# Substitutions in a minibinder against a PilZ domain-containing protein

The target is a PilZ domain-containing protein from Planctomycetota.

Target sequence: MAYITAKPQGTATRKPADIVREWLEQAASEGRPDHYSGKRKHPRIDWYAPAIVRVRAGQPDERAYYGQCSNLSTKGAAVRCSEGVPEGSIVVLHINDGEESVSAKVKHCSVGVGSYLLGLEFLLDAT

Starting binder sequence: PVRDYRLNPEAIREFEALFRREARLFAELRQRNGGLSDDEEREFEDYKFSLPAFERAVRRARARR

The predicted pose of the binder on its target:
């Protein structure tokens, strides 16, 4: 691998998996080890970065909802969100004030005291 | 710039309003119920731990300008 020590530059669009890997690097430097009992198939990092969840992205009725990441893995994230999003919905997730985003499917939506806990599965097969 | 979904001033105000609302709701819930359930405590902890991360992200966003 040439220039492993140099930052990649010059692409306008990165693959979703590469964006998630960068988020995981940020989470490793800022987050905490997962306090969950370790029953997950893919390990998660507790990472509490601010998140914006876009629903109906690219459509006239697009909405942006505000929340926080709770944890992150290579395959998904848990996000506490100010509004509920129906299971099955496709959303666009922005985390930690980054320019880049990843599309995800809402697998779970649980109602809390003042927020909704969204279980998101990243859509990594974008072409 | 177009479609900047990063922490612009409007988003910052929305997050600050969210944190204030959450703090009020949990304070009221504790008072009313004499405590929090395990799930409620987890939600409060997630909220509590996210505040420093938000403040750090706001500082980064402001430094970009």
């Amino acid at each position: 691998m040439a220039y492993i020590t140099a930052k990649p530059q010059g692409t306008a669009t990165r693959k979703p998996a590469d964006i998630v890997r960068e988020w995981l690097e940020q989470a490793a430097s800022e987050g905490r080890p997962d306090h969950y009992s370790g029953k997950r198939k893919h390990p998660r990092i507790d990472w509490y970065a601010p998140a914006i969840v876009r629903v109906r992205a690219g459509q006239p009725d697009e909405r942006a909802y505000y929340g926080q990441c709770s944890n992150l893995s290579t395959k998904g994230a848990a996000v506490r969100c100010s509004e509920g999003v129906p299971e099955g919905s496709i959303v666009v997730l922005h985390i930690n004030d980054g320019e880049e985003s990843v599309s995800a499917k809402v697998k779970h939506c649980s109602v809390g005291v003042g927020s909704y806990l969204l279980g998101l599965e990243f859509l990594l097969d974008a072409t | 710039p177009v479609r900047d979904y990063r922490l612009n001033p409007e988003a910052i105000r929305e997050f600050e309003a969210l944190f204030r609302r959450e703090a009020r709701l949990f304070a009221e819930l504790r008072q009313r119920n004499g405590g929090l359930s395990d799930d409620e405590e987890r939600e409060f902890e997630d909220y509590k731990f996210s505040l420093p991360a938000f403040e750090r992200a706001v500082r980064r966003a402001r430094a970009r300008r």

All structures and changes in binding described here come from computation, not from measurement.

## R3K

With the starting design as the baseline, R3K is predicted to leave binding about the same. Neither arginine nor lysine makes a lasting target contact from this binder loop position, and the positive charge is conserved. The substitution is not kept.

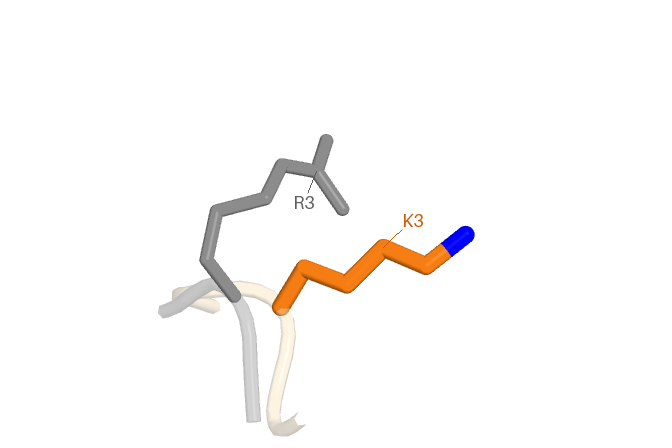
R3K, with the old side chain gray and the new one orange; target residues, blue in close-ups, are too distant to appear here. The close-ups each come from a single predicted structure, whose polar contacts are dashed; the text goes by what most predictions agree on, which may be fewer bonds.

## E43T

E43T, in the binder's second helix, is predicted to diminish binding sharply. The baseline glutamate lies against target R80, G112 and V113, and hydrogen bonds to the backbone of V113, G114 and S115 and to the S115 side chain. The mutant cannot be placed reliably on the target. Short, branched threonine probably fails to reach that backbone.

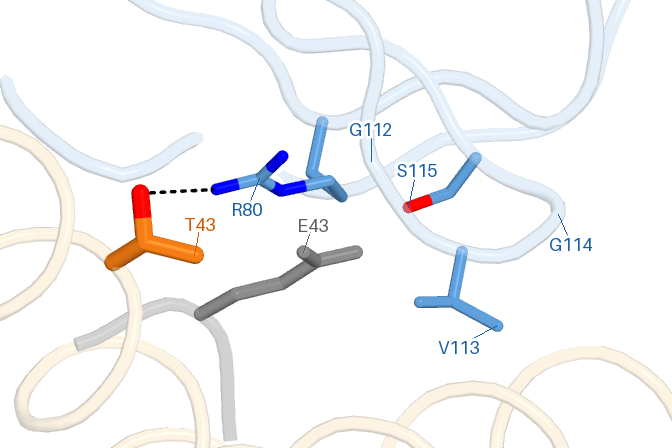
E43T beside target R80 and G112 through S115.

## F26Y

In the first helix, F26Y is expected to hurt binding greatly. Binder F26 rests against target V113, whereas the tyrosine mutant yields no trustworthy complex. The added hydroxyl may be too bulky or too polar for this hydrophobic contact.

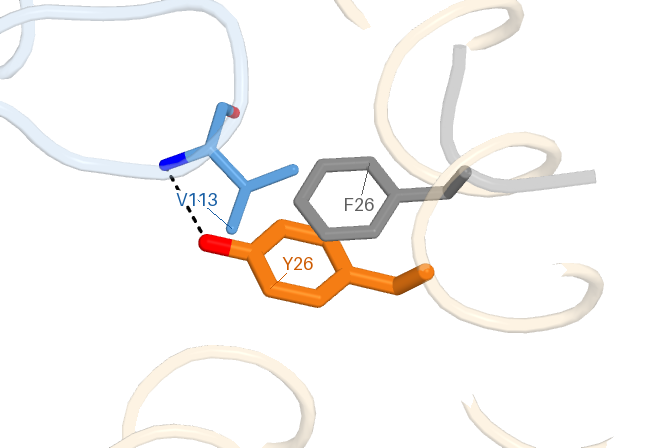
F26Y next to target V113.

## E43D

Little change in binding is predicted for E43D, and the baseline stands. Aspartate gives up the hydrogen bonds to target G114 and S115, but retains the one to the V113 backbone and forms a salt bridge with R80. That charge pairing may offset its shorter reach.

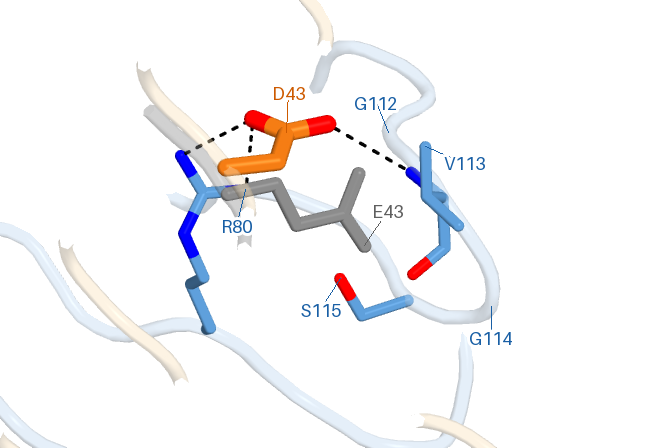
E43D with target R80 and G112 through S115.

## D46M

D46M, in the second helix, is predicted to diminish binding severely. The aspartate contacts target Y48, hydrogen bonds to S70 and pairs with the positive charge of R80. Methionine offers neither a charge nor a good hydrogen bond acceptor, which may be why no dependable binding mode emerges.

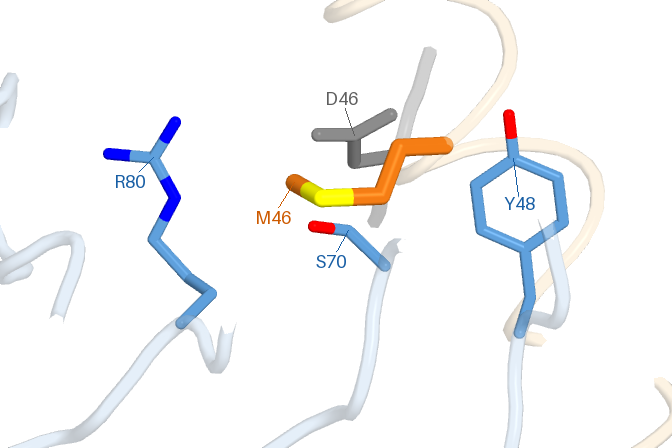
D46M among target Y48, S70 and R80.

## F26I

F26I is expected to hurt binding badly. The baseline's contact with target V113 gives way to an uncertain placement of the whole binder. Since isoleucine is also hydrophobic, the size or flat shape of phenylalanine seems to matter.

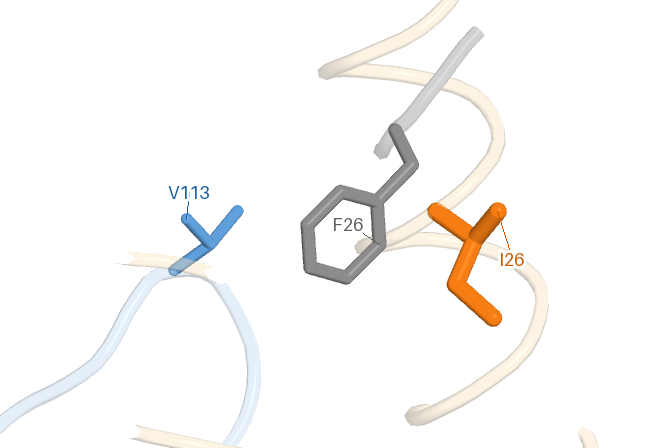
F26I near target V113, with the mutant overlaid on the baseline pose.

## E14R

The charge reversal E14R has no appreciable predicted effect on binding and is not adopted. Both side chains lean from the first helix onto target Y66, suggesting that this contact depends more on their carbon stems than on their charged tips.

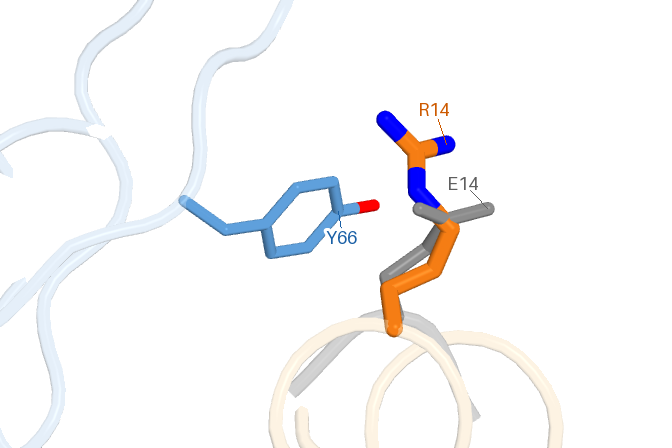
E14R alongside target Y66.

## F26K+F49L

Together, F26K+F49L are predicted to diminish binding greatly. In the baseline, binder F26 meets target V113, and binder F49 in the second helix meets target R32 and Y48. The mutant has no reliable docked structure. It removes both rings and puts a charge at a hydrophobic contact, but the cost of each substitution cannot be separated.

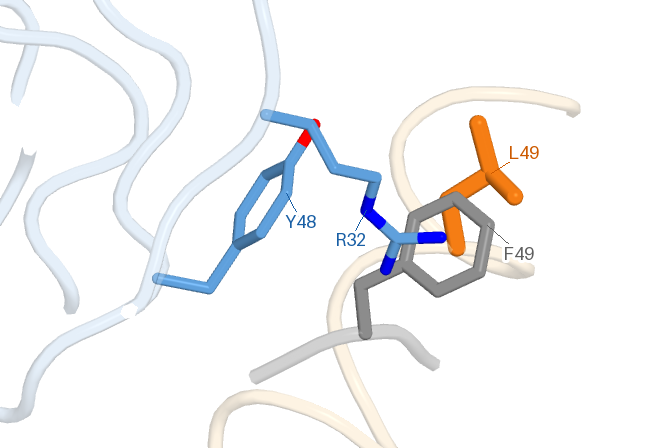
F49L with target R32 and Y48.

## L18H+R21H

The first-helix pair L18H+R21H is expected to hurt binding substantially. Binder L18 grazes target Y66, G67 and S82, while H18 only brushes G114. Binder R21 hydrogen bonds to the target G114 backbone, while the shorter H21 holds no persistent contact. Binder E14 and F15 also lose contact with target Y66 and P50, respectively, so either substitution or both may unsettle the helix's fit.

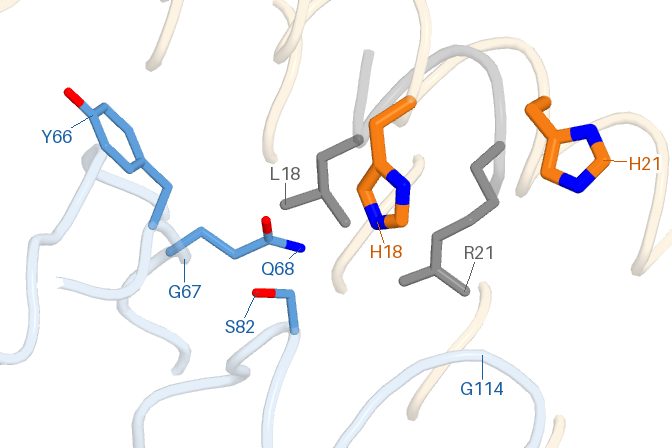
L18H+R21H with target Y66, G67, Q68, S82 and G114.

## F15Y+L18S

Predicted binding is essentially unchanged by F15Y+L18S, so the baseline remains. Binder F15, in the first helix, sits against target P50, I52, Y66 and G67. Tyrosine loses I52 but adds hydrogen bonds to the backbone of target A51 and G67. Serine drops the light contacts of binder L18, and binder R21 loses its bond to target G114. These gains and losses may cancel.

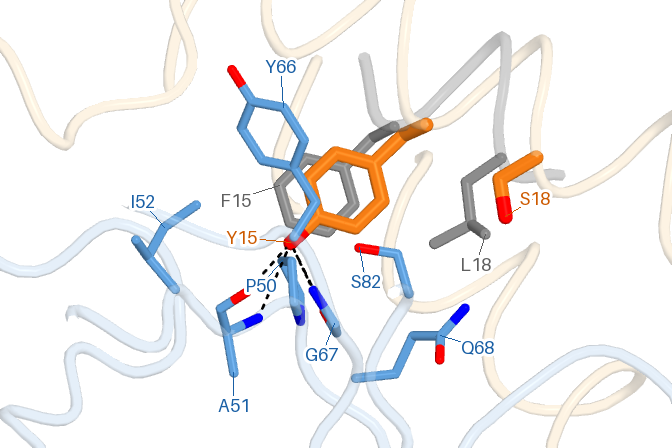
F15Y+L18S with target P50 through I52, Y66 through Q68, and S82.

## E43N

E43N is predicted to diminish binding steeply. Asparagine only skims target R80 and keeps none of glutamate's hydrogen bonds to V113, G114 and S115. It is about as short as the tolerated aspartate but cannot form a salt bridge with R80, so losing both length and charge appears too costly.

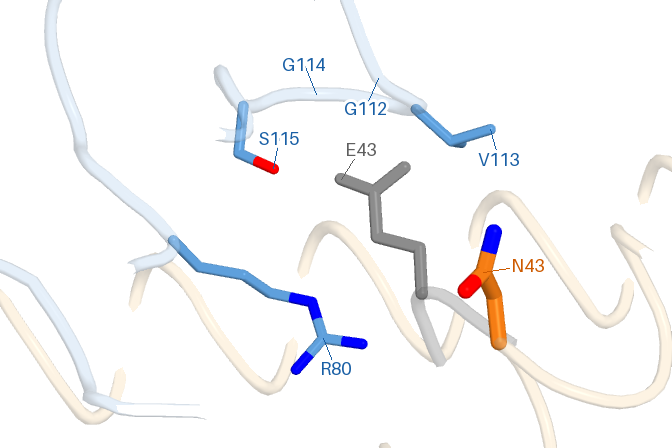
E43N near target R80 and G112 through S115.

## F54A+A61K

In the second helix, F54A+A61K is expected to hurt binding severely. Binder F54 lies against target P50 in the baseline, and binder A61 just reaches target D97. The mutant's position on the target is unresolved. Removing the large ring is a plausible cause, though neither substitution is tested alone.

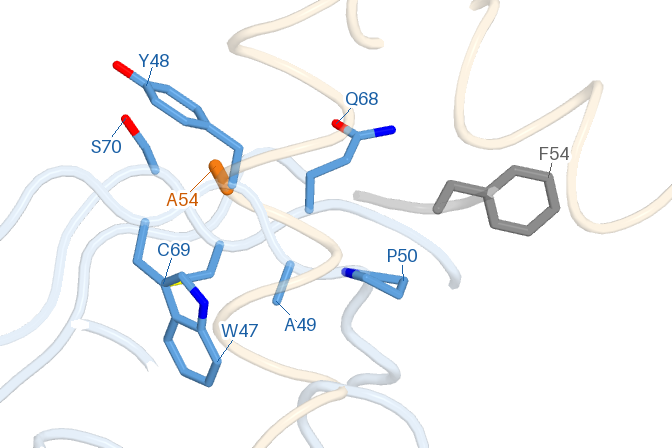
F54A overlaid on the baseline pose, with target W47 through P50 and Q68 through S70.

## F26L

F26L is predicted to diminish binding by a wide margin. No credible complex shows whether leucine can take over the contact with target V113. Alongside the tyrosine and isoleucine mutants, this suggests a close fit for phenylalanine, whether against the target or within the binder's own fold.

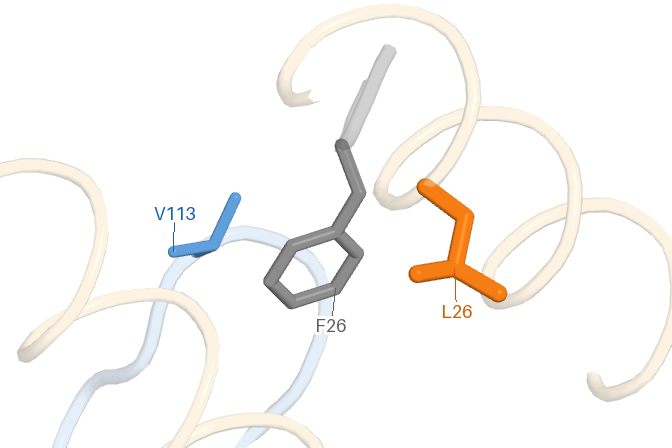
F26L beside target V113, with the mutant superimposed on the baseline pose.

## A57L

A57L, in the second helix, is expected to hurt binding. Leucine keeps alanine's contact with target P50 and also reaches N96. However, binder L7 loses its backbone hydrogen bond to target D97, and binder D46 no longer rests on target Y48. The extra bulk may push neighboring contacts apart.

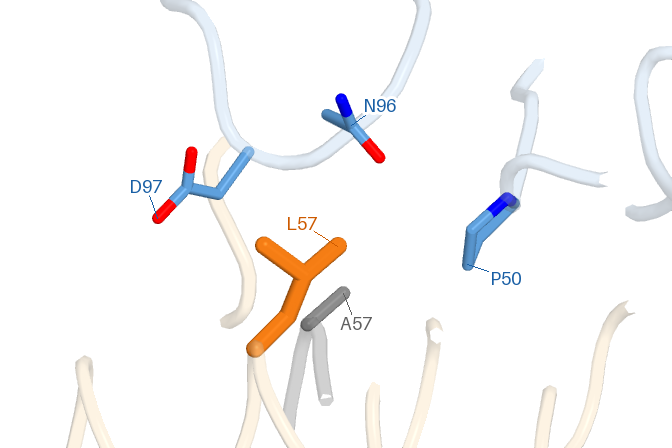
A57L with target P50, N96 and D97.

## R6Q

The loop substitution R6Q is predicted to diminish binding strongly. Arginine runs along target D97, G98 and E99 and forms a salt bridge with E99, whereas neutral glutamine contacts only D97. A long, positive side chain probably suits this acidic stretch better.

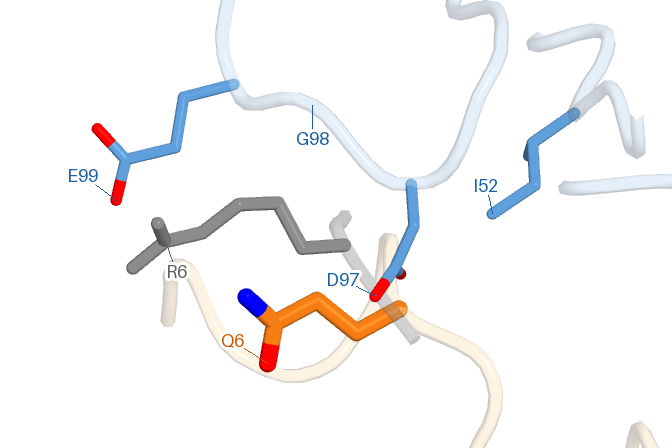
R6Q with target I52, D97, G98 and E99.

## E43Q

E43Q is predicted to boost binding, and this mutant becomes the baseline. Glutamine keeps the contact with target G112 and the hydrogen bond to the V113 backbone, and it reaches L117, although the bonds to G114 and S115 disappear. Binder R21 gains a hydrogen bond to the target S82 backbone, and binder D46 gains one to target Y48.

Glutamine preserves glutamate's length and may be easier to bury because it is neutral. The V113 backbone bond is shared by glutamate, aspartate and glutamine, and so looks like the important feature at this position.

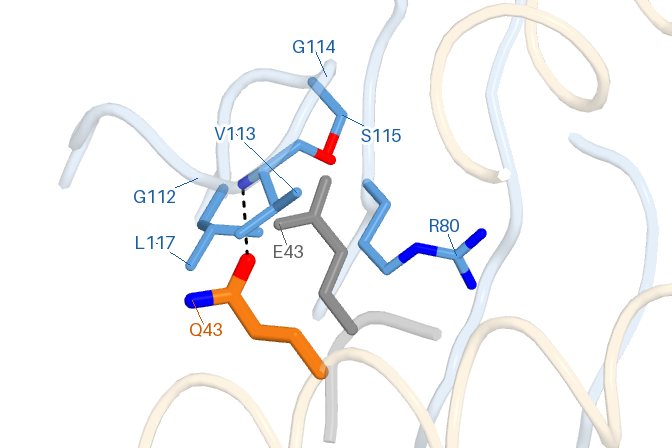
E43Q with target R80, G112 through S115, and L117.

## R21G

Added to the E43Q baseline, R21G is expected to hurt binding and is dropped. Arginine hydrogen bonds to the backbone of target S82 and G114, while glycine has no stable target contact. Losing these bonds is a likely cause, and glycine may also loosen the first helix.

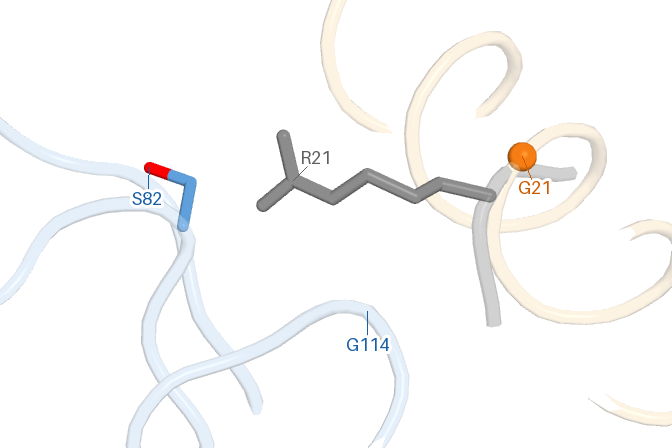
R21G near target S82 and G114.

## Y5Q+L25E

Y5Q+L25E is expected to help binding, and both substitutions join E43Q in the baseline. In the binder loop, Y5 contacts target R54 and H94 and hydrogen bonds to E62, none of which Q5 maintains. In the first helix, binder L25 touches target V113, whereas E25 contacts G114 and hydrogen bonds to its backbone.

That new bond may contribute, but neither substitution is isolated. Binder R6 also loses its salt bridge with target E99 and moves near I52 and the like-charged R54, so the contacts explain the gain only in part.

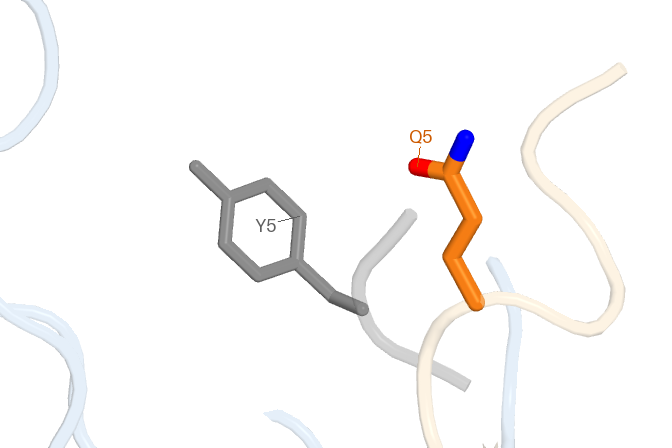
Y5Q, with the old binder overlaid on the new pose and no target residue near enough to draw.

## E22Q

E22Q, in the first helix, is predicted to boost binding further and is retained. The baseline glutamate forms a salt bridge with target R80, contacts G114 and hydrogen bonds to S115. Glutamine stays against G114 but bonds to target Q68 instead, perhaps because its amide can donate as well as accept hydrogen bonds. Farther away, binder Q5 and the R6 backbone gain hydrogen bonds to target D97, so the benefit may not be purely local.

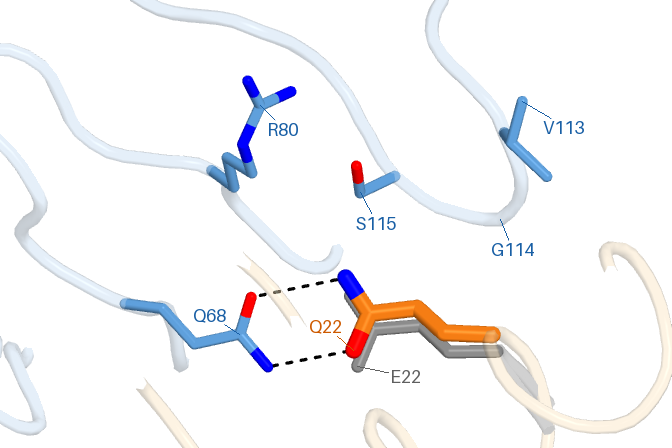
E22Q with target Q68, R80 and V113 through S115.

## Y5Q+E22Q+L25E+E43Q

The best design overall carries Y5Q+E22Q+L25E+E43Q. It is predicted to bind far better than the starting design, and its interface is modelled with confidence.

Final binder sequence: PVRDQRLNPEAIREFEALFRRQAREFAELRQRNGGLSDDEERQFEDYKFSLPAFERAVRRARARR

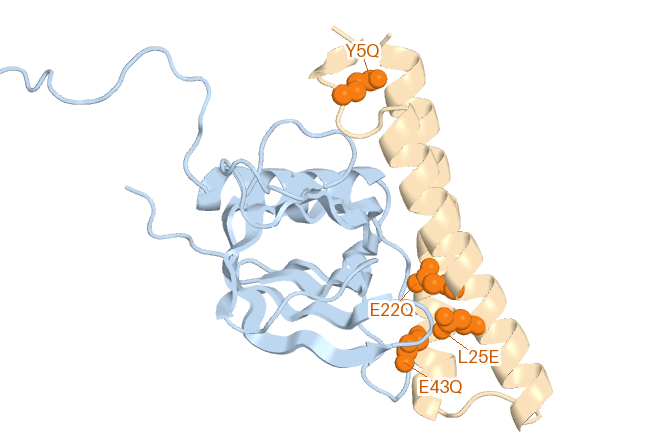
The final complex, with the target pale blue, the binder pale orange and the side chains of Y5Q+E22Q+L25E+E43Q as orange spheres.

## What the predictions favor

The predictions favor a binder that combines hydrophobic contact at target V113 with hydrogen bonds to the surrounding backbone. Binder F26 and L29 supply the former, and no tested replacement for F26 is tolerated. Long polar side chains supply the latter: binder Q43 reaches target V113, binder R21 reaches target S82 and G114, and binder E25, tested only together with Q5, reaches target G114. Glutamine is preferred to glutamate at binder positions 22 and 43, even with the positive target R80 nearby.

Charge appears more useful elsewhere. Binder position 46 favors aspartate, facing target R80, Y48 and S70, and position 6 favors arginine over glutamine beside the acidic target loop around D97. Binder F15 and F54 provide aromatic surfaces around target P50, as does binder F49 at target Y48, although these positions are changed only in paired mutants. Binder positions 3 and 14 accept the substitutions tried.

The predictions argue against short neutral side chains at binder position 43, methionine at 46, the added bulk of leucine at 57, and removal of the phenylalanine at 26 or the arginines at 6 and 21.